# Tuning a nanobody against a Flavonifractor SH3 domain-containing protein

The target is an SH3 domain-containing protein from Flavonifractor, possibly just one domain of it.

Target sequence: MEGNPGRAPRLVGVVVNCLDLTIRKSPGNEAEVTGHLSVLTEVLVDMDKSTEDFYRVLARNGIAGFCPKKYVAIRR

Starting nanobody, numbered sequentially rather than by an antibody scheme: DVQLVESGGGLVQPGGSLRLSCAASESGFSSYHMAWYRQGPGEQRELVAVIYNNGNTHYADSVKGRFTISRDNAKNMVYLLMSNLRPEDTAVYYCNRSPSAPWGQGTQVTVSS

Every structure and binding outcome here is a computed prediction, with no measurement behind it.

## The CDR3 and CDR2 loops

Step 1. What is the expected binding outcome of P99A, in the binder's CDR3?

Result: Probably diminished binding. The proline rests against target L40 and T41, and with alanine the model cannot place the binder reliably. In this setting, the ring may supply both contact surface and loop rigidity. The starting design remains the running best.

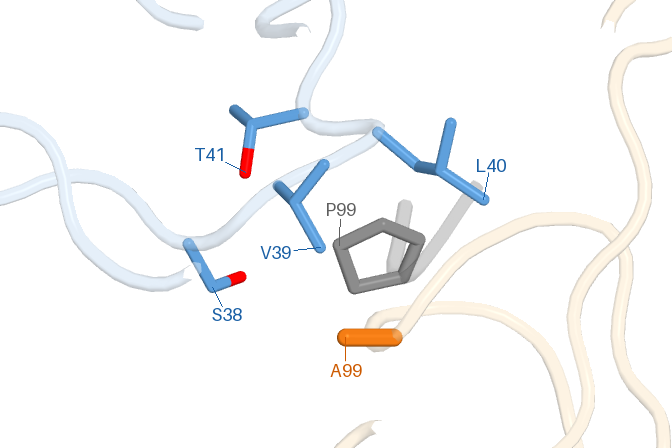
P99A near target S38, V39, L40 and T41, with the old side chain gray, the new one orange and target residues blue. Dashes in these pictures mark polar contacts in a single prediction; some don't hold up in repeat predictions, and the text doesn't count them.

Step 2. Is the Y59P variant, changed in CDR2, a weaker or stronger partner for the target?

Result: Stronger, the prediction suggests. Either residue only grazes target L19, and the binder's H58 loses its contact with target N17, so the contacts do not explain the gain. Y59P is carried forward.

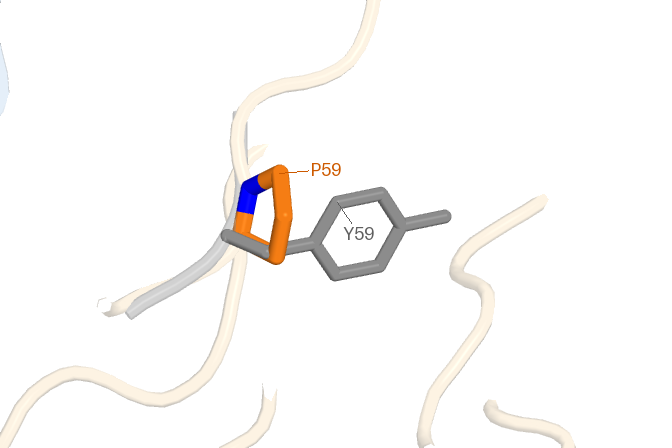
Y59P, with no target residue close enough to be drawn.

Step 3. With V50R in CDR2 and R97T and S98D in CDR3, is the variant predicted to bind more tightly than the running best?

Result: No, far less tightly, and its placement is uncertain. In the running best, V50 lies against target V39 and L40, S98 hydrogen-bonds to the L40 backbone, and R97 only brushes L40. Two new charges beside a hydrophobic patch could be costly, though no single change can be blamed.

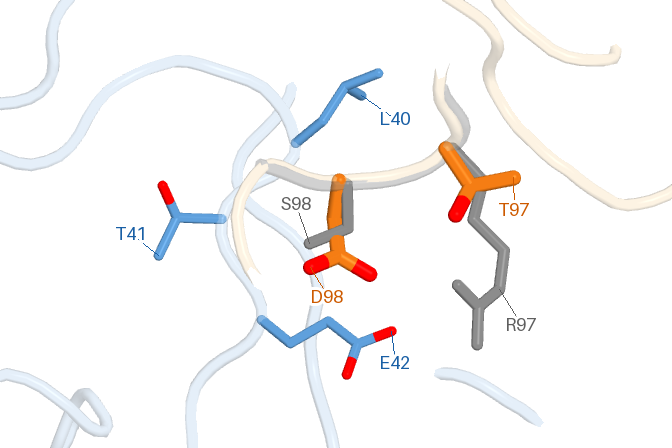
S98D and R97T laid onto the earlier pose, near target L40, T41 and E42.

## Around target V14, A73 and R75

Step 4. Is the variant with H33E in CDR1, Y52L in CDR2 and N96R in CDR3 predicted to be worse at binding than the running best?

Result: No, it's better, and the binder shifts on the target. Position 33 leaves target V16 and L40 for V14, forming a salt bridge with R75 while sitting near the like-charged E42. Y52 contacted target V16 and V39 and hydrogen-bonded to the N17 backbone; L52 meets A73 instead. Position 96 stays at the fringe of target L40.

Elsewhere, the binder's A35 gains target L40, and its framework Y37 gains L19 and V39. The S98 hydrogen bond goes, as do the contacts of H58 with target L19 and P99 with target T41. The new fit may matter more than any one side chain. All three changes are carried forward.

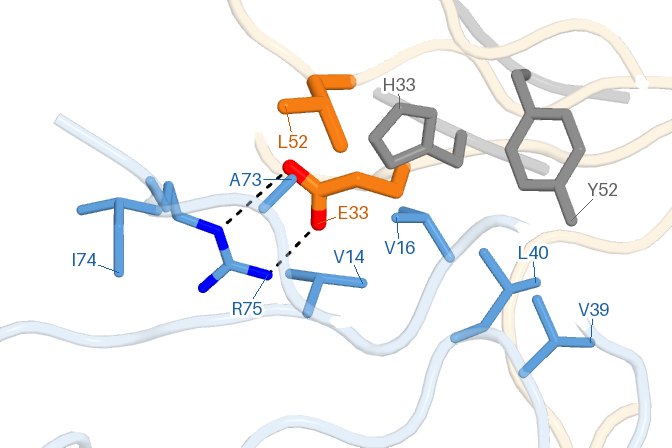
H33E and Y52L among target V14, V16, L40, A73 and R75.

Step 5. Would swapping the running best for a variant with N54Y in CDR2, plus R96K and P99A, improve our predicted hit?

Result: No, a setback. N54 hardly reaches target R76, whereas tyrosine lies against R75 and R76 and hydrogen-bonds to the I74 backbone. Positions 96 and 99 keep their contacts with target L40. The added contacts do not explain the loss, and the changes are dropped.

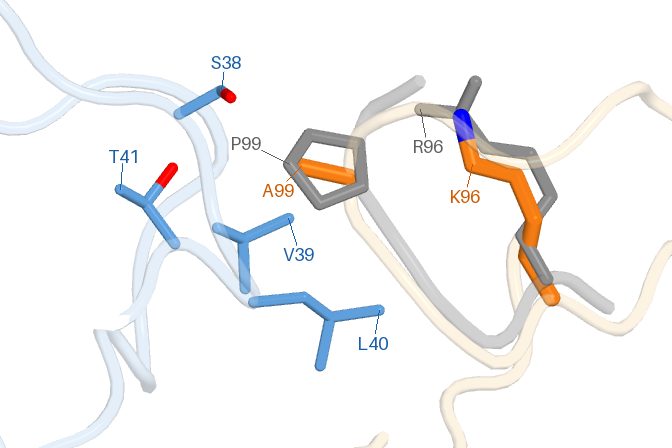
P99A and R96K near target S38, V39, L40 and T41.

Step 6. What is the expected binding outcome of L52Q?

Result: Probably greatly diminished binding, with no dependable pose. Leucine sits against target A73. Glutamine is similar in size but polar, which suggests that this spot favors a hydrophobic side chain. L52 stays.

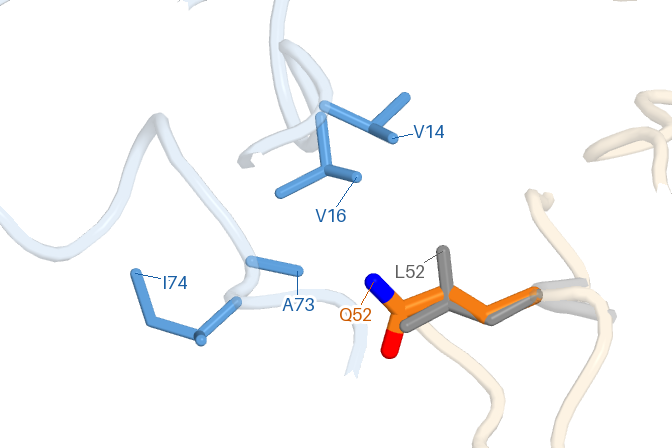
L52Q laid onto the earlier pose, near target V14, V16, A73 and I74.

Step 7. Is the E33H variant, which restores the original histidine, a weaker or stronger partner?

Result: Stronger, by prediction. Position 33 keeps target V14 and gives up the salt bridge with R75, but it now touches and hydrogen-bonds to E42. The binder's N54 also settles against R75. Replacing a like-charge clash with a hydrogen bond seems worth more than the salt bridge. H33 is carried forward.

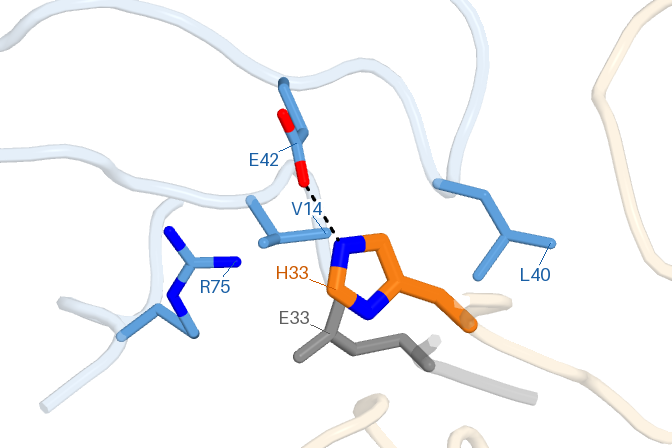
E33H beside target V14, L40, E42 and R75.

Step 8. Is the H33F variant predicted to bind more tightly than the running best?

Result: No, far less tightly. Phenylalanine touches target V14 and R75 but cannot hydrogen-bond to E42. Three other binder contacts also disappear: V50 with target L40, N54 with R75, and P99 with S38. Histidine's polar ring nitrogens probably matter here, so it stays.

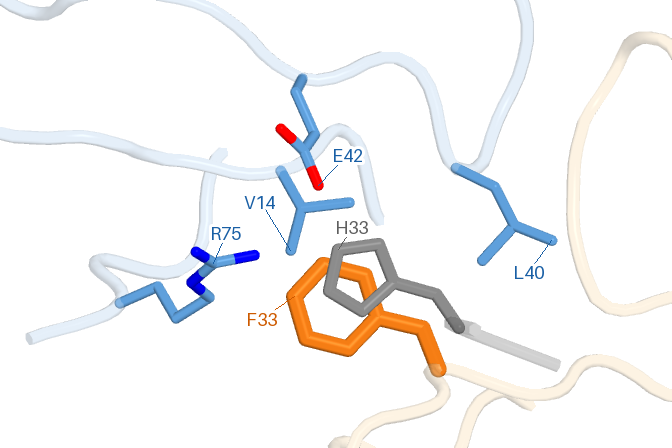
H33F beside target V14, L40, E42 and R75.

Step 9. Is the N54S variant predicted to be worse at binding than the running best?

Result: Yes, worse. Asparagine rests against target R75, while serine makes no lasting contact, presumably because it is too short. N54 stays.

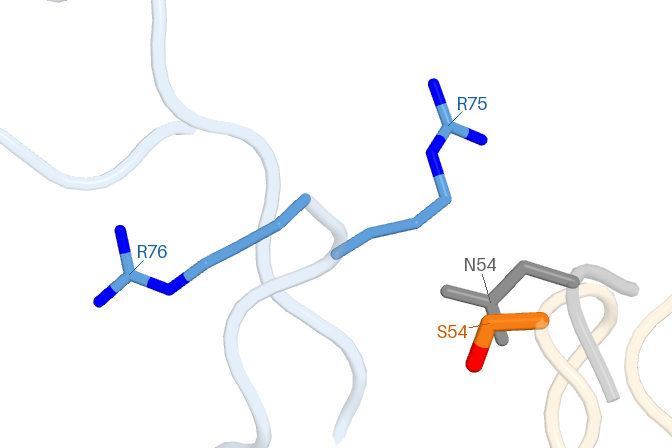
N54S near target R75 and R76.

## The rim of the interface

Step 10. Would swapping the running best for a variant with S31I in CDR1, plus R96N and P99A, improve our predicted hit?

Result: Yes, an improvement. Position 31 has no persistent target contact before or after, position 96 still only skims target L40, and position 99 goes from resting on target S38 to grazing S38 and V39. These contacts offer no explanation. All three changes are carried forward, including the P99A that hurt in the starting design, a hint that its effect depends on context.

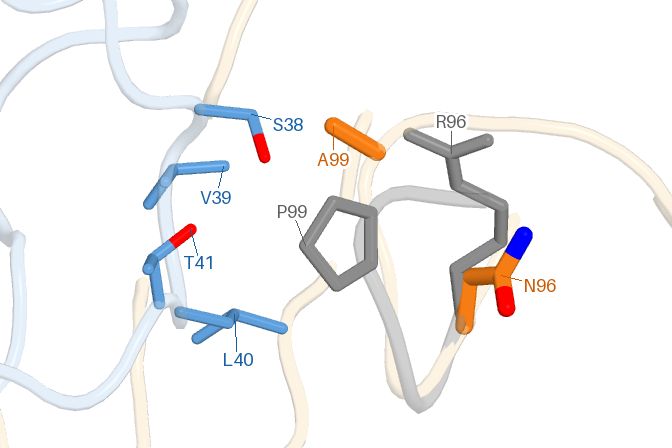
P99A and R96N near target S38, V39, L40 and T41.

Step 11. What is the expected binding outcome of N53R, in CDR2?

Result: Probably diminished binding. Asparagine only brushes target R75. Arginine forms a salt bridge with target E42 but brings its positive charge close to R75. As with E33, a charge that attracts one of these neighbors likely repels the other. N53 stays.

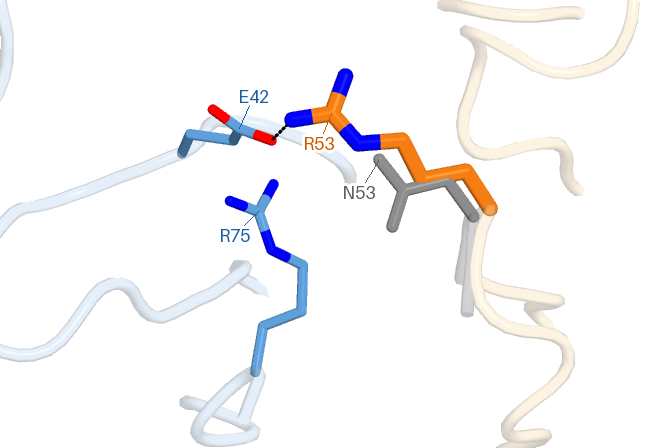
N53R near target E42 and R75.

## Around target L40

Step 12. Is the S98F variant a weaker or stronger partner for the target?

Result: Much weaker, it is predicted, and the model settles on no clear pose. Serine now makes only glancing contact with target L40, so the likelier problem is a lack of room for the ring. S98 stays.

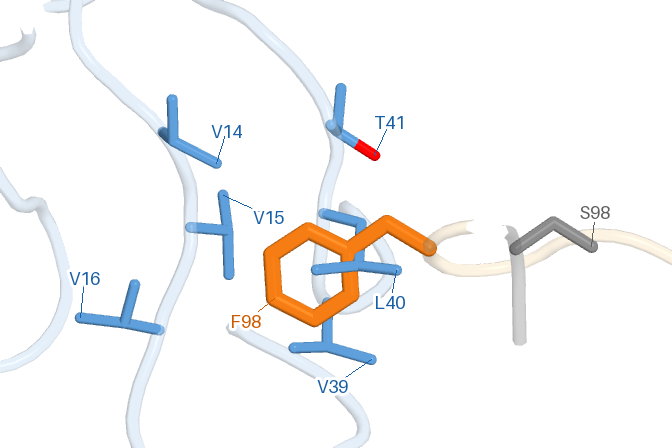
S98F laid onto the earlier pose, near target V14, V16, V39 and L40.

Step 13. Is the V50G variant predicted to bind more tightly than the running best?

Result: No, far less tightly. Valine nestles against target V16 and L40, and glycine has no side chain to do so. The binder shifts, and its A35 loses L40 too. V50 appears to be a hydrophobic anchor and is kept.

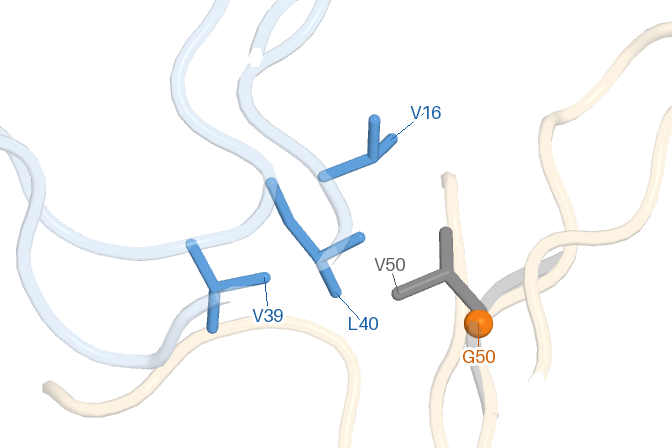
V50G near target V16, V39 and L40.

Step 14. Is the A35T variant, changed in CDR1, predicted to be worse at binding than the running best?

Result: Yes, far worse, with no trustworthy placement. Alanine's methyl group sits against target L40, and the branched, partly polar threonine probably crowds that fit. A35 stays.

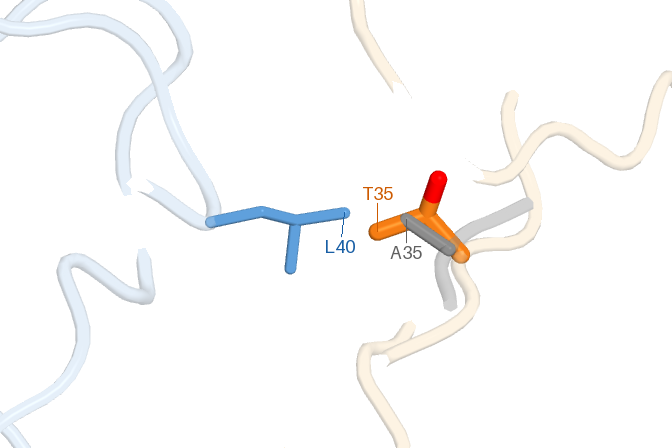
A35T beside target L40.

Step 15. Would swapping the running best for the R97S variant improve our predicted hit?

Result: No, it's a lateral change. Both residues merely graze target L40, and the binder's H33 picks up a contact with L40. R97 formed a salt bridge with target E42 in the starting design, but it seems to contribute little in this pose. The running best is unchanged.

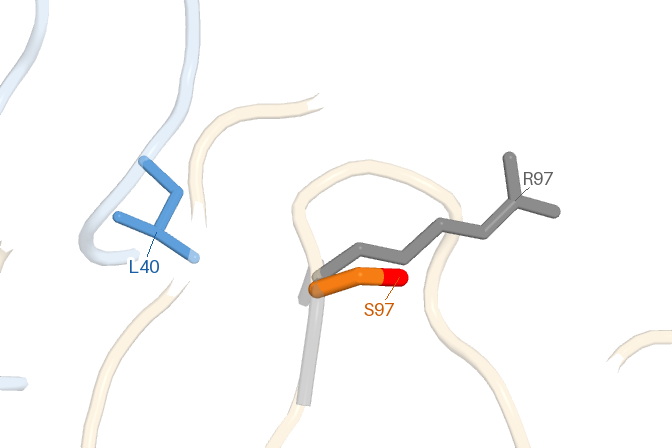
R97S near target L40.

## CDR2 and CDR3 in combination

Step 16. What is the expected binding outcome of L52S, R97K and S98D together?

Result: Probably greatly diminished binding, and the pose is unresolved. L52 contacts target V14 in the running best, while R97 and S98 skim L40. Losing the leucine echoes step 6 and adding the aspartate echoes step 3, so either could be responsible. None is kept.

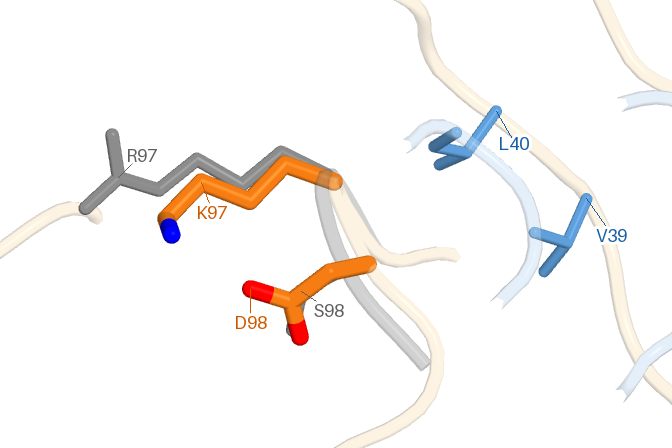
S98D and R97K laid onto the earlier pose, near target V39 and L40.

Step 17. Is the variant with L52F, N53S and A99P a weaker or stronger partner?

Result: Much weaker, according to the model. Position 52 extends its reach from target V14 to V16, A73 and R75 as well. S53 loses the faint contact with R75, P99 rests on target S38 and V39, and H33 gains L40. However, the binder's framework L47 loses target C18 and L19. The larger ring may lift that side of the binder away, although this step does not isolate it. The changes are dropped.

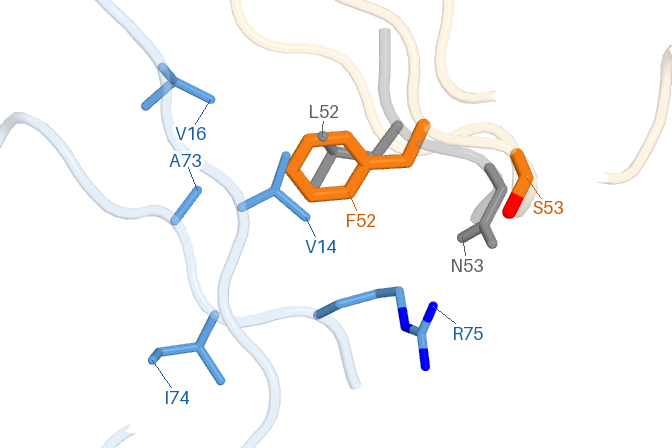
L52F and N53S near target V14, V16, A73, I74 and R75.

Step 18. With N54D, P59M and R97P, is the variant predicted to bind more tightly than the running best?

Result: No, far less tightly. Despite its complementary charge, D54 only grazes target R75 and R76, where asparagine lay against R75. Positions 59 and 97 remain marginal, at target N17 and L40 respectively, and H33 gains L40. Removing one proline and adding another may reshape the loops, but the cause is unclear. None is kept.

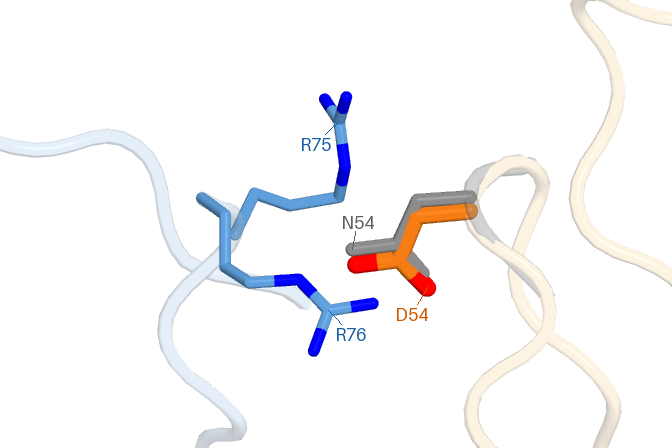
N54D near target R75 and R76.

Step 19. Is the variant with H58N in CDR2, plus S98G and A99S, predicted to be worse at binding than the running best?

Result: Yes, worse. H58 spans target V16 and A73, while asparagine keeps only V16. G98 still brushes target L40, and S99 brushes S38 but no longer V39. Lost contact and a more flexible CDR3 could both contribute. The changes are dropped.

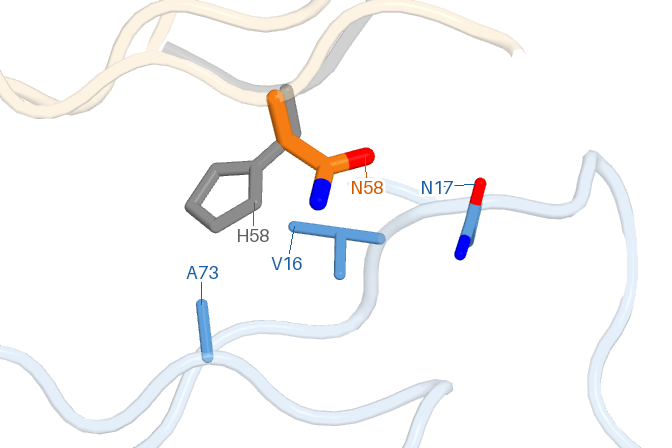
H58N near target V16, N17 and A73.

## What this target wants from a binder

The overall best is the design from step 10. It differs from the start by S31I, Y52L, Y59P and P99A, and is predicted to bind far better, with a confidently modelled interface.

Final sequence: DVQLVESGGGLVQPGGSLRLSCAASESGFSIYHMAWYRQGPGEQRELVAVILNNGNTHPADSVKGRFTISRDNAKNMVYLLMSNLRPEDTAVYYCNRSASAPWGQGTQVTVSS

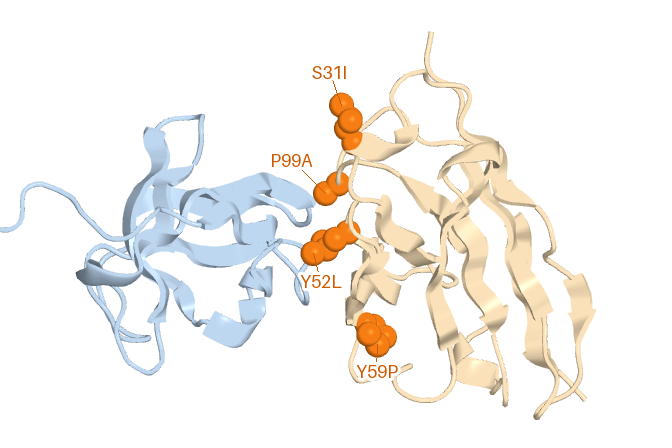
The final complex, with the target pale blue, the binder pale orange and side chains that differ from the start as orange spheres.

The predictions favor a snug cover for the target's hydrophobic surface: a small alanine at binder position 35 against L40, valine at 50 against V16 and L40, and leucine at 52 against V14. The binder's H58 covers target V16 and A73. Framework Y37 and L47, never varied here, both meet target L19 and V39, with L47 also reaching N17 and C18.

Beside the target's oppositely charged E42 and R75, the predictions favor polar side chains that need carry no charge: histidine at binder position 33 to hydrogen-bond with E42, and asparagine at 54 to rest against R75. Position 97 tolerates serine, and the contacts leave the roles of I31, P59 and A99 unexplained.

The predictions disfavor glutamate at 33 or arginine at 53, where each salt bridge comes with a like-charged neighbor. They also disfavor phenylalanine at 33 or 98, threonine at 35, glycine at 50, glutamine at 52 and serine at 54.